Side-chain swaps in a minibinder against a Staphylococcus glycoside hydrolase

The target was a glycoside hydrolase family 19 protein from Staphylococcus.

Target sequence: MNHINSVLNQYHINTPNKIAHFFSQIMVESGNGVYTDELGDAAYLSYLDYMLGNNGPGQGACYRGASYLQLTGKNNYRSFGTYINDSHVLTNGYSYVSKNYAWESAAWFYSIHSNANNLAANGASVEEITRSINGGYNALEKRKASYQKAKSFLIVIISIHHYTIRNIIH

Starting binder sequence: SMSDDSEVDTISRSLEDPPYLSGFLDKMAPFVSALEAGSRSGSARARREAAEGKEHVRNANEFFLEFTSDPRLRRRMEELKRRASR

Here is the predicted structure of the unmutated complex.
């Protein structure tokens, strides 16, 4: 594991509930870990050219949704690049982020840019966390289902540890 | 008790490392056997707890089926899910 453990610890995604919310949102945003970047050529992505801090032709394609939580727009790329002290995030765009910072950009968006990690720490609903991440309730029922499955995994882990300690599984 | 760093390590390894997930599924199998025994208990409380545990096992395996394309892991997850559905 190694790398994802380091990222989770660095960004204080460090309790089972915080982790369950983090991965449940990623599962929906990334299409179950398959998608890392928004698809399309510059013409298709030109709808973004003047959104989220983009201010010119081709910038929608350059600063497209990238990685596990879909880092999108020049403002967000600038903020993330400043946070991690790497100016290539802004100058090289989406492919640099996906190649070098797939997990870090997601953890940063979840814990630093949004309030989602703090909301999770305080027992917030999936609704509140979803709104914090994407500003709305897109695919809310899928996110609720994903969270319940992630939570059940944590419950099974704990139950197996308690059962193993108490009874030595035969 | 859910804020343990070792629990964080276990979770993250299960999401990224199929050999680690395989070992976790090996431990889940006898736990499912214990839930099956609880389902046959004369105690209504034990039967309820077994049913709750089975629901969590089903949901946990559905969660991991979304992470792996390894056919051997998928078959084991489907088998554990099926046992927990009885």
């Amino acid at each position: 594991m190694n790398h994802i453990n380091s990222v989770l610890n660095q960004y204080h995604i460090n309790t089972p509930n915080k982790i369950a919310h983090f991965f449940s949102q990623i599962m929906v945003e990334s299409g179950n870990g398959v998608y890392t970047d928004e698809l399309g050529d510059a013409a298709y992505l030109s709808y973004l050219d003047y959104m989220l801090g983009n201010n010119g032709p081709g910038q929608g394609a350059c600063y497209r949704g990238a990685s596990y939580l879909q880092l999108t727009g020049k403002n967000n790329y600038r903020s993330f690049g400043t946070y991690i002290n790497d100016s290539h995030v802004l100058t090289n765009g989406y492919s640099y982020v996906s190649k070098n910072y797939a997990w870090e950009s997601a953890a940063w968006f979840y814990s630093i840019h949004s309030n989602a990690n703090n909301l999770a720490a305080n027992g917030a609903s999936v609704e509140e966390i979803t709104r914090s991440i994407n500003g709305g309730y897109n695919a809310l029922e899928k996110r609720k289902a994903s969270y319940q499955k992630a939570k059940s995994f944590l419950i099974v882990i704990i139950s197996i540890h308690h059962y193993t300690i108490r009874n030595i599984i035969h | 008790s859910m804020s343990d760093d070792s629990e964080v390590d276990t979770i993250s390894r299960s999401l990224e490392d199929p050999p680690y997930l395989s070992g976790f599924l090996d431990k889940m199998a006898p736990f499912v056997s214990a839930l099956e025994a609880g389902s046959r208990s004369g105690s209504a409380r034990a039967r309820r707890e077994a049913a709750e545990g089975k629901e969590h096992v089903r949901n946990a395996n559905e969660f991991f089926l979304e992470f792996t394309s390894d056919p051997r892991l998928r078959r084991r997850m489907e088998e554990l899910k099926r046992r927990a559905s009885r």

All structures and effects on binding described here were computed predictions, not laboratory measurements.

The first variant carried S12D, in the binder's first helix, where the serine had lain against target N5 and hydrogen-bonded to it. Under this swap, interaction with the target was predicted to be disfavoured relative to the start. The binder could not be placed with confidence, so any reason was tentative, but a charged aspartate may have tolerated partial burial less well than a small, neutral serine.

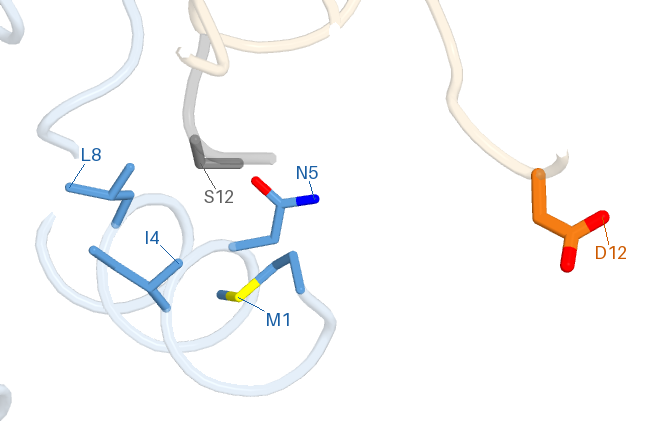
S12D laid onto the earlier design's pose near target M1, I4, N5 and L8, with the old side chain gray, the new one orange and target residues blue. Here and below, any dashes link polar atoms that lie close in one sampled model; the description keeps to bonds found in a majority of the models.

F63D changed a phenylalanine in the binder's third helix that had rested on target K149, A150 and F153. The sequence containing it was predicted to bind far more loosely than the start. No reliable arrangement emerged. Although a lysine lay nearby, a short carboxylate probably could not replace a broad ring on this largely nonpolar surface.

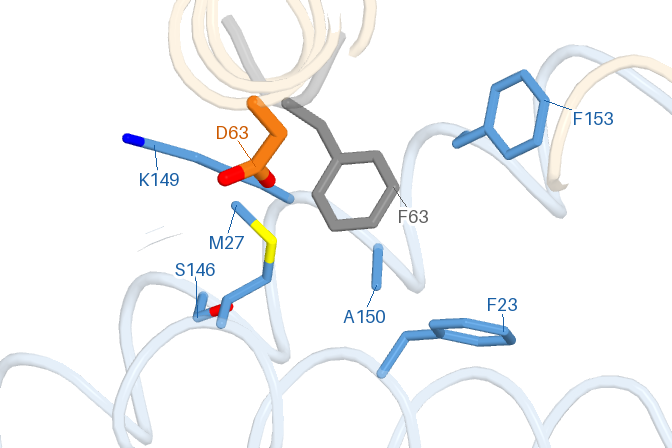
F63D laid onto the earlier pose, with target residues including K149, A150 and F153.

M28I/F67L altered a second-helix methionine that had touched target I160 and a third-helix phenylalanine that had touched target M27. Were the starting binder to take on both, the expected result would be a large loss of binding. The modelled placement was uncertain, and neither swap could be blamed individually. Both kept their positions hydrophobic, which suggested that shape and reach also mattered.

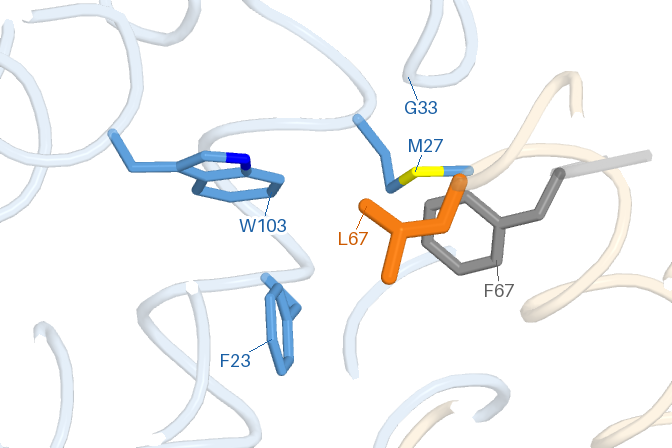
F67L with target F23, M27, G33 and W103.

In R13N/F31N, the binder's original arginine had only grazed target N5, while the second-helix phenylalanine had leaned on target S159 and I160. Under this variant, the computed interaction was strongly disfavoured against the start. No trustworthy contacts could be read. Losing the ring's packing seemed the likelier cause, though the swaps were not separated.

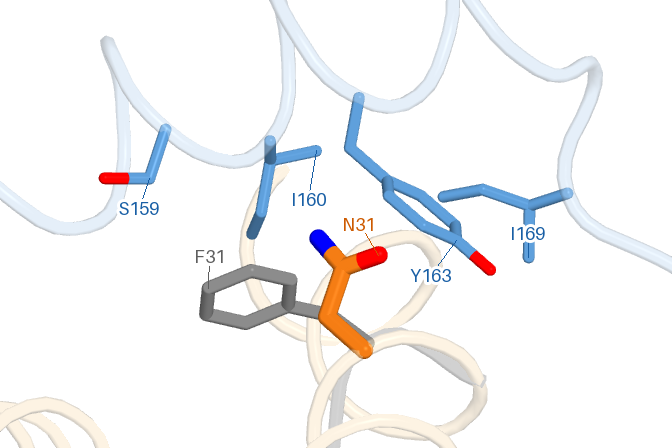
F31N laid onto the earlier pose, near target S159, I160, Y163 and I169.

A60R replaced an alanine in the binder's third helix that had sat against target F153 and V156. This sequence was predicted to hold the target much more loosely, leaving the start as the best design so far. The complex was not confidently modelled, but a long, charged arginine plausibly had no room where a methyl group had fitted.

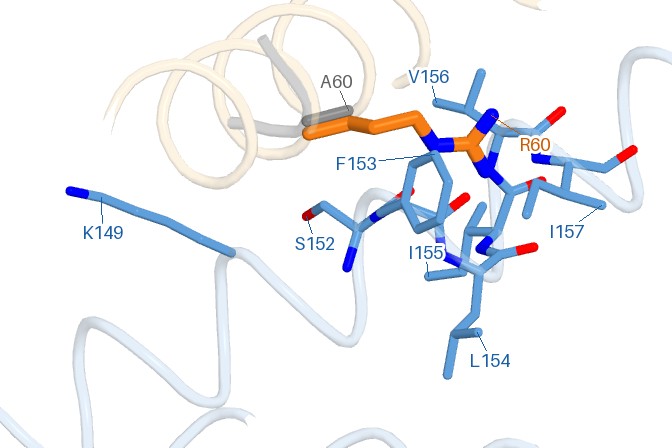
A60R laid onto the earlier pose, with target residues including S152, F153 and V156.

I11F changed a first-helix isoleucine that had contacted target I19, F153, L154 and I157. Taking on this swap brought a large improvement in predicted binding, and it became the best design so far. The phenylalanine kept those partners and also reached target F23 and A150. Elsewhere, binder F63 gained target M27, while binder V8 lost target N14. The larger ring probably filled a hydrophobic pocket between target helices more completely.

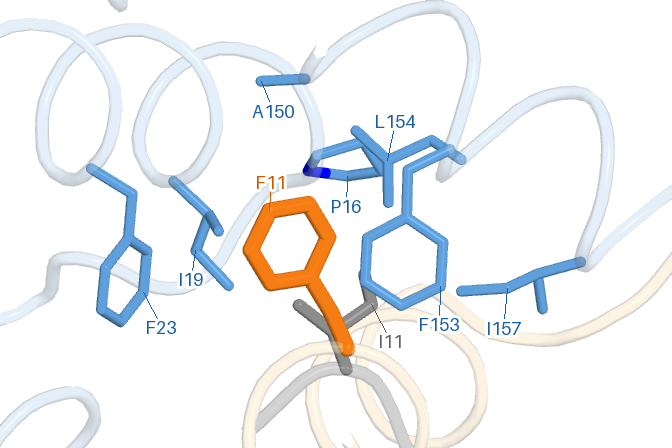
I11F among target residues including I19, F23, A150, F153, L154 and I157.

On that background came F31Y, at a binder ring that now touched target S159, I160 and Y163. Under this variant, the predicted interaction was essentially unaffected, and the swap was not kept. Tyrosine met the same residues, suggesting that the ring did the work and the hydroxyl added little.

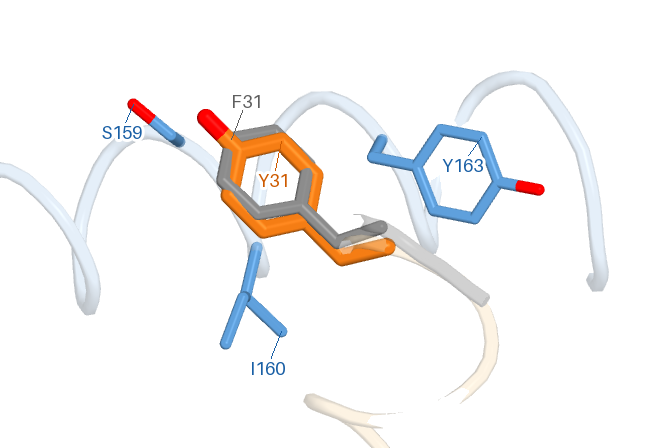
F31Y beside target S159, I160 and Y163.

D4E/F31Y/F64L combined that same swap with changes at binder D4, which had no stable target partner, and binder F64, which had touched target F153 from the third helix. The sequence was predicted to bind more tightly than the I11F design, and all three swaps were carried forward. Binder E4 still lacked a lasting contact, Y31 and L64 kept their predecessors' partners, and binder E66 gained a hydrogen bond to the backbone of target N32. The local contacts did not explain the gain, and no single swap could be credited.

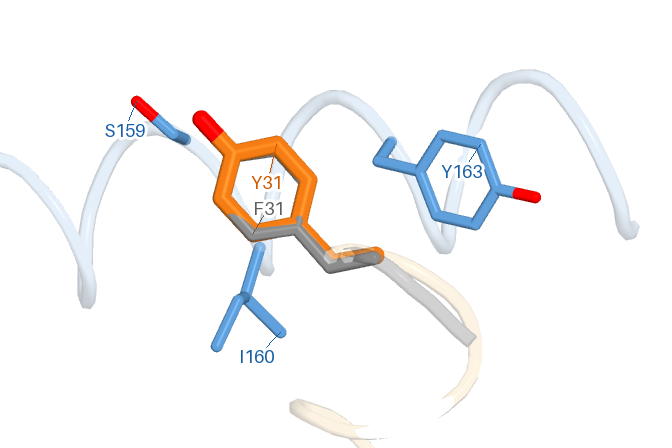
F31Y within D4E/F31Y/F64L, beside target S159, I160 and Y163.

E7V/V8R changed neighbours in the binder's first helix, where the glutamate had touched target I158 and the valine target T15 and I19. Adopting the pair improved predicted binding, making this the best design so far. Binder V7 stayed on I158, while R8 hydrogen-bonded to target N5 and lay along L8, N9, N14 and I19. Binder M2 also gained target I157, and binder E4 gained target T15 and P16. Valine may have suited its nonpolar partner better, and arginine could offer both packing and a polar tip, but their shares were unresolved.

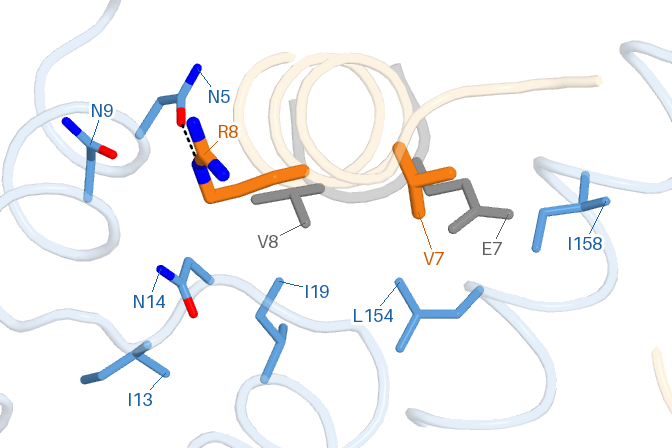
E7V and V8R with target residues including N5, N9, N14, I19 and I158.

F11N/E16D replaced the binder ring lodged among target I19, F23, F153, L154 and I157, along with a first-helix glutamate that had touched target N2, H3 and I4 and hydrogen-bonded to the backbone of H3 and I4. Under this variant, the modelled interaction was heavily disfavoured against the best design so far. The binder shifted, with N11 only brushing target Y35, T36 and D37, and D16 holding no consistent contact. A small amide probably could not anchor the pocket, and the shorter acid may have fallen short of the backbone.

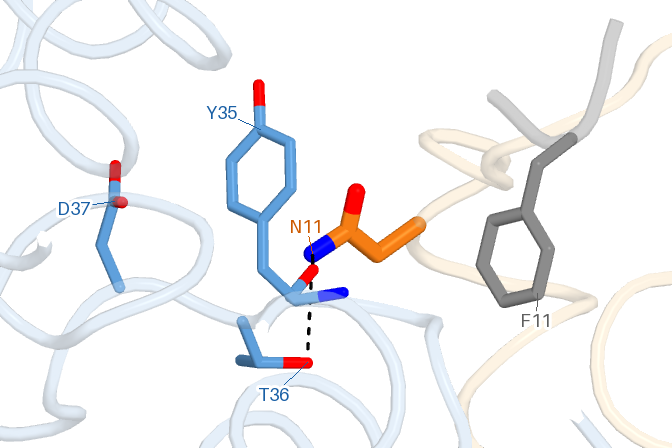
F11N near target Y35, T36 and D37, with the old binder laid onto the new pose.

V7W/Y31I altered the binder valine on target I158 and the tyrosine on target S159, I160 and Y163. The sequence was predicted to bind more loosely and was set aside. Binder W7 lay instead on target T15, P16, I19 and L154, and I31 lost target S159. Despite new contacts elsewhere, binder M2 left target I157 and binder E4 left T15 and P16. The bulky tryptophan may have displaced the binder's N-terminal end, although losing the ring at position 31 could also have contributed.

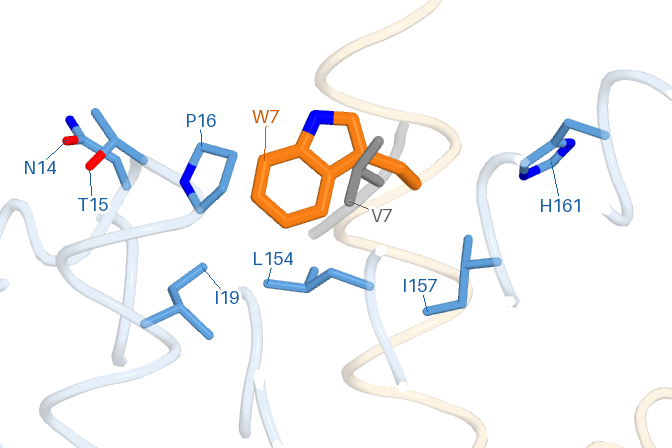
V7W with target residues including T15, P16, I19 and L154.

Y31F restored the binder's original residue where tyrosine had met target S159, I160 and Y163. Were the best design so far to take it on, the expected result would be little or no change in binding, so Y31 stayed. Phenylalanine touched the same residues, again suggesting that the hydroxyl was dispensable.

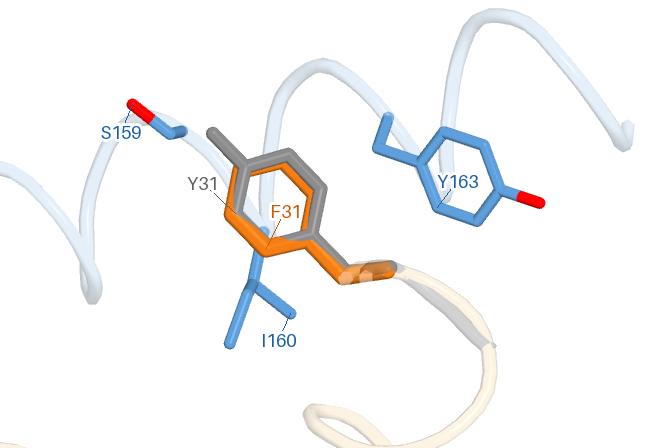
Y31F beside target S159, I160 and Y163.

M2L/E4Q/F11Q changed the binder's loop methionine on target I157 and H161, its glutamate on target T15 and P16, and its ring in the hydrophobic pocket. Under these swaps, interaction was predicted to be strongly disfavoured, and none was kept. The binder moved, leaving L2 and Q4 without stable partners and Q11 skimming target T36, D37 and L39. The resemblance to F11N/E16D pointed to a polar residue at position 11 as the cause, though neither variant isolated it.

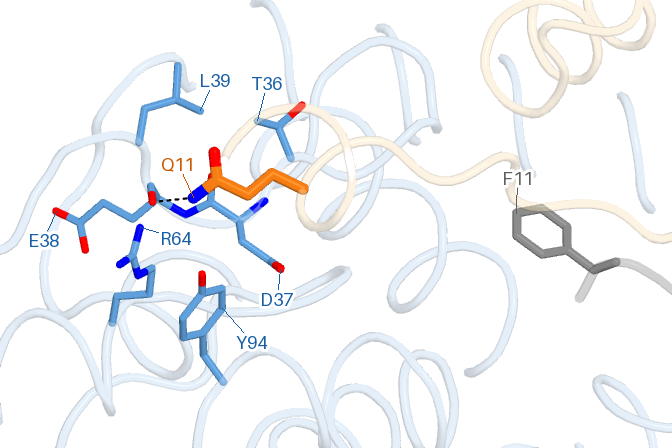
F11Q near target residues including T36, D37 and L39, with the old binder laid onto the new pose.

R8G/E16Q/Y31I replaced the binder arginine hydrogen-bonded to target N5, the glutamate bonded to the backbone of target H3 and I4, and the tyrosine on target S159, I160 and Y163. This sequence was computed to bind far more loosely than the best design so far. Binder G8 scarcely reached target P16 and I19, Q16 touched target I4 and W103 without the backbone bonds, and I31 kept only Y163. Lost hydrogen bonds, thinner packing and glycine's tendency to destabilize helices could all have played a part.

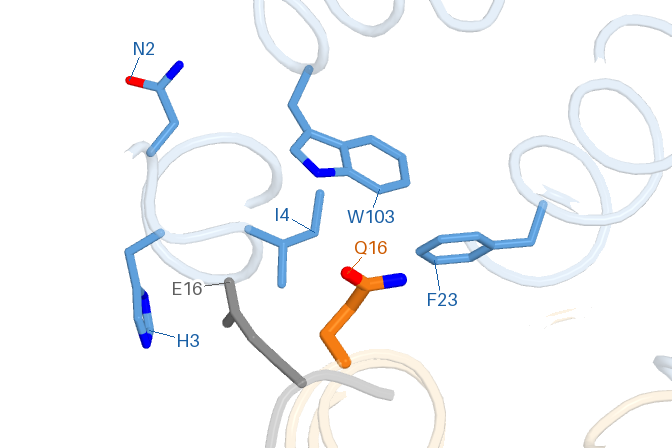
E16Q with target N2, H3, I4, F23 and W103.

A34M lengthened a residue in the binder's second helix that had touched target Y163. Taking it on left predicted binding about the same, and it was not kept. Methionine also met only Y163, while binder E66 traded packing against target N32 for a backbone-to-backbone hydrogen bond with it. The extra length apparently found no further surface to cover.

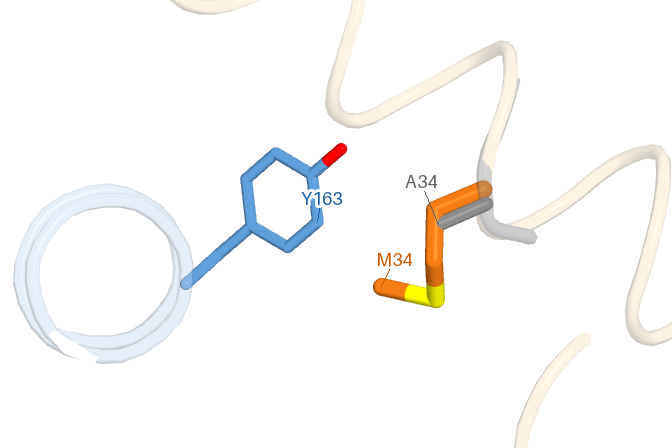
A34M beside target Y163.

The best design overall carried D4E/E7V/V8R/I11F/F31Y/F64L. Its interface was confidently modelled, and it was predicted to bind far better than the start.

Final binder sequence: SMSEDSVRDTFSRSLEDPPYLSGFLDKMAPYVSALEAGSRSGSARARREAAEGKEHVRNANEFLLEFTSDPRLRRRMEELKRRASR

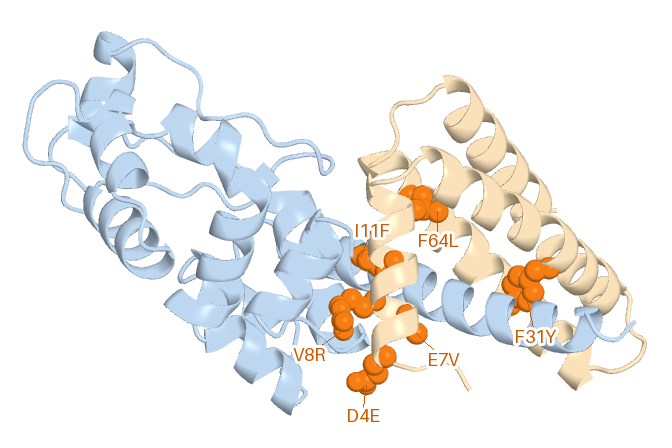
The whole final complex, with the target pale blue, the binder pale orange and side chains that differ from the start as orange spheres.

Taken together, the predictions favoured a binder that covered the target's hydrophobic surface around I19, F23, F153 and I157. The clearest preferences, each from a single swap, were phenylalanine at binder positions 11 and 63, a small residue at 60, and serine over aspartate at 12. Either phenylalanine or tyrosine served at position 31, and extra length at 34 added nothing evident.

Combined swaps gave less direct support for valine at binder position 7, arginine at 8 reaching target N5, glutamate at 16 reaching the target's N-terminal backbone, and keeping binder M28 and F67. The predictions favoured avoiding polar or charged side chains at 11, 60 and 63 and, less certainly, a bulky ring at 7, glycine at 8 and nonaromatic residues at 31.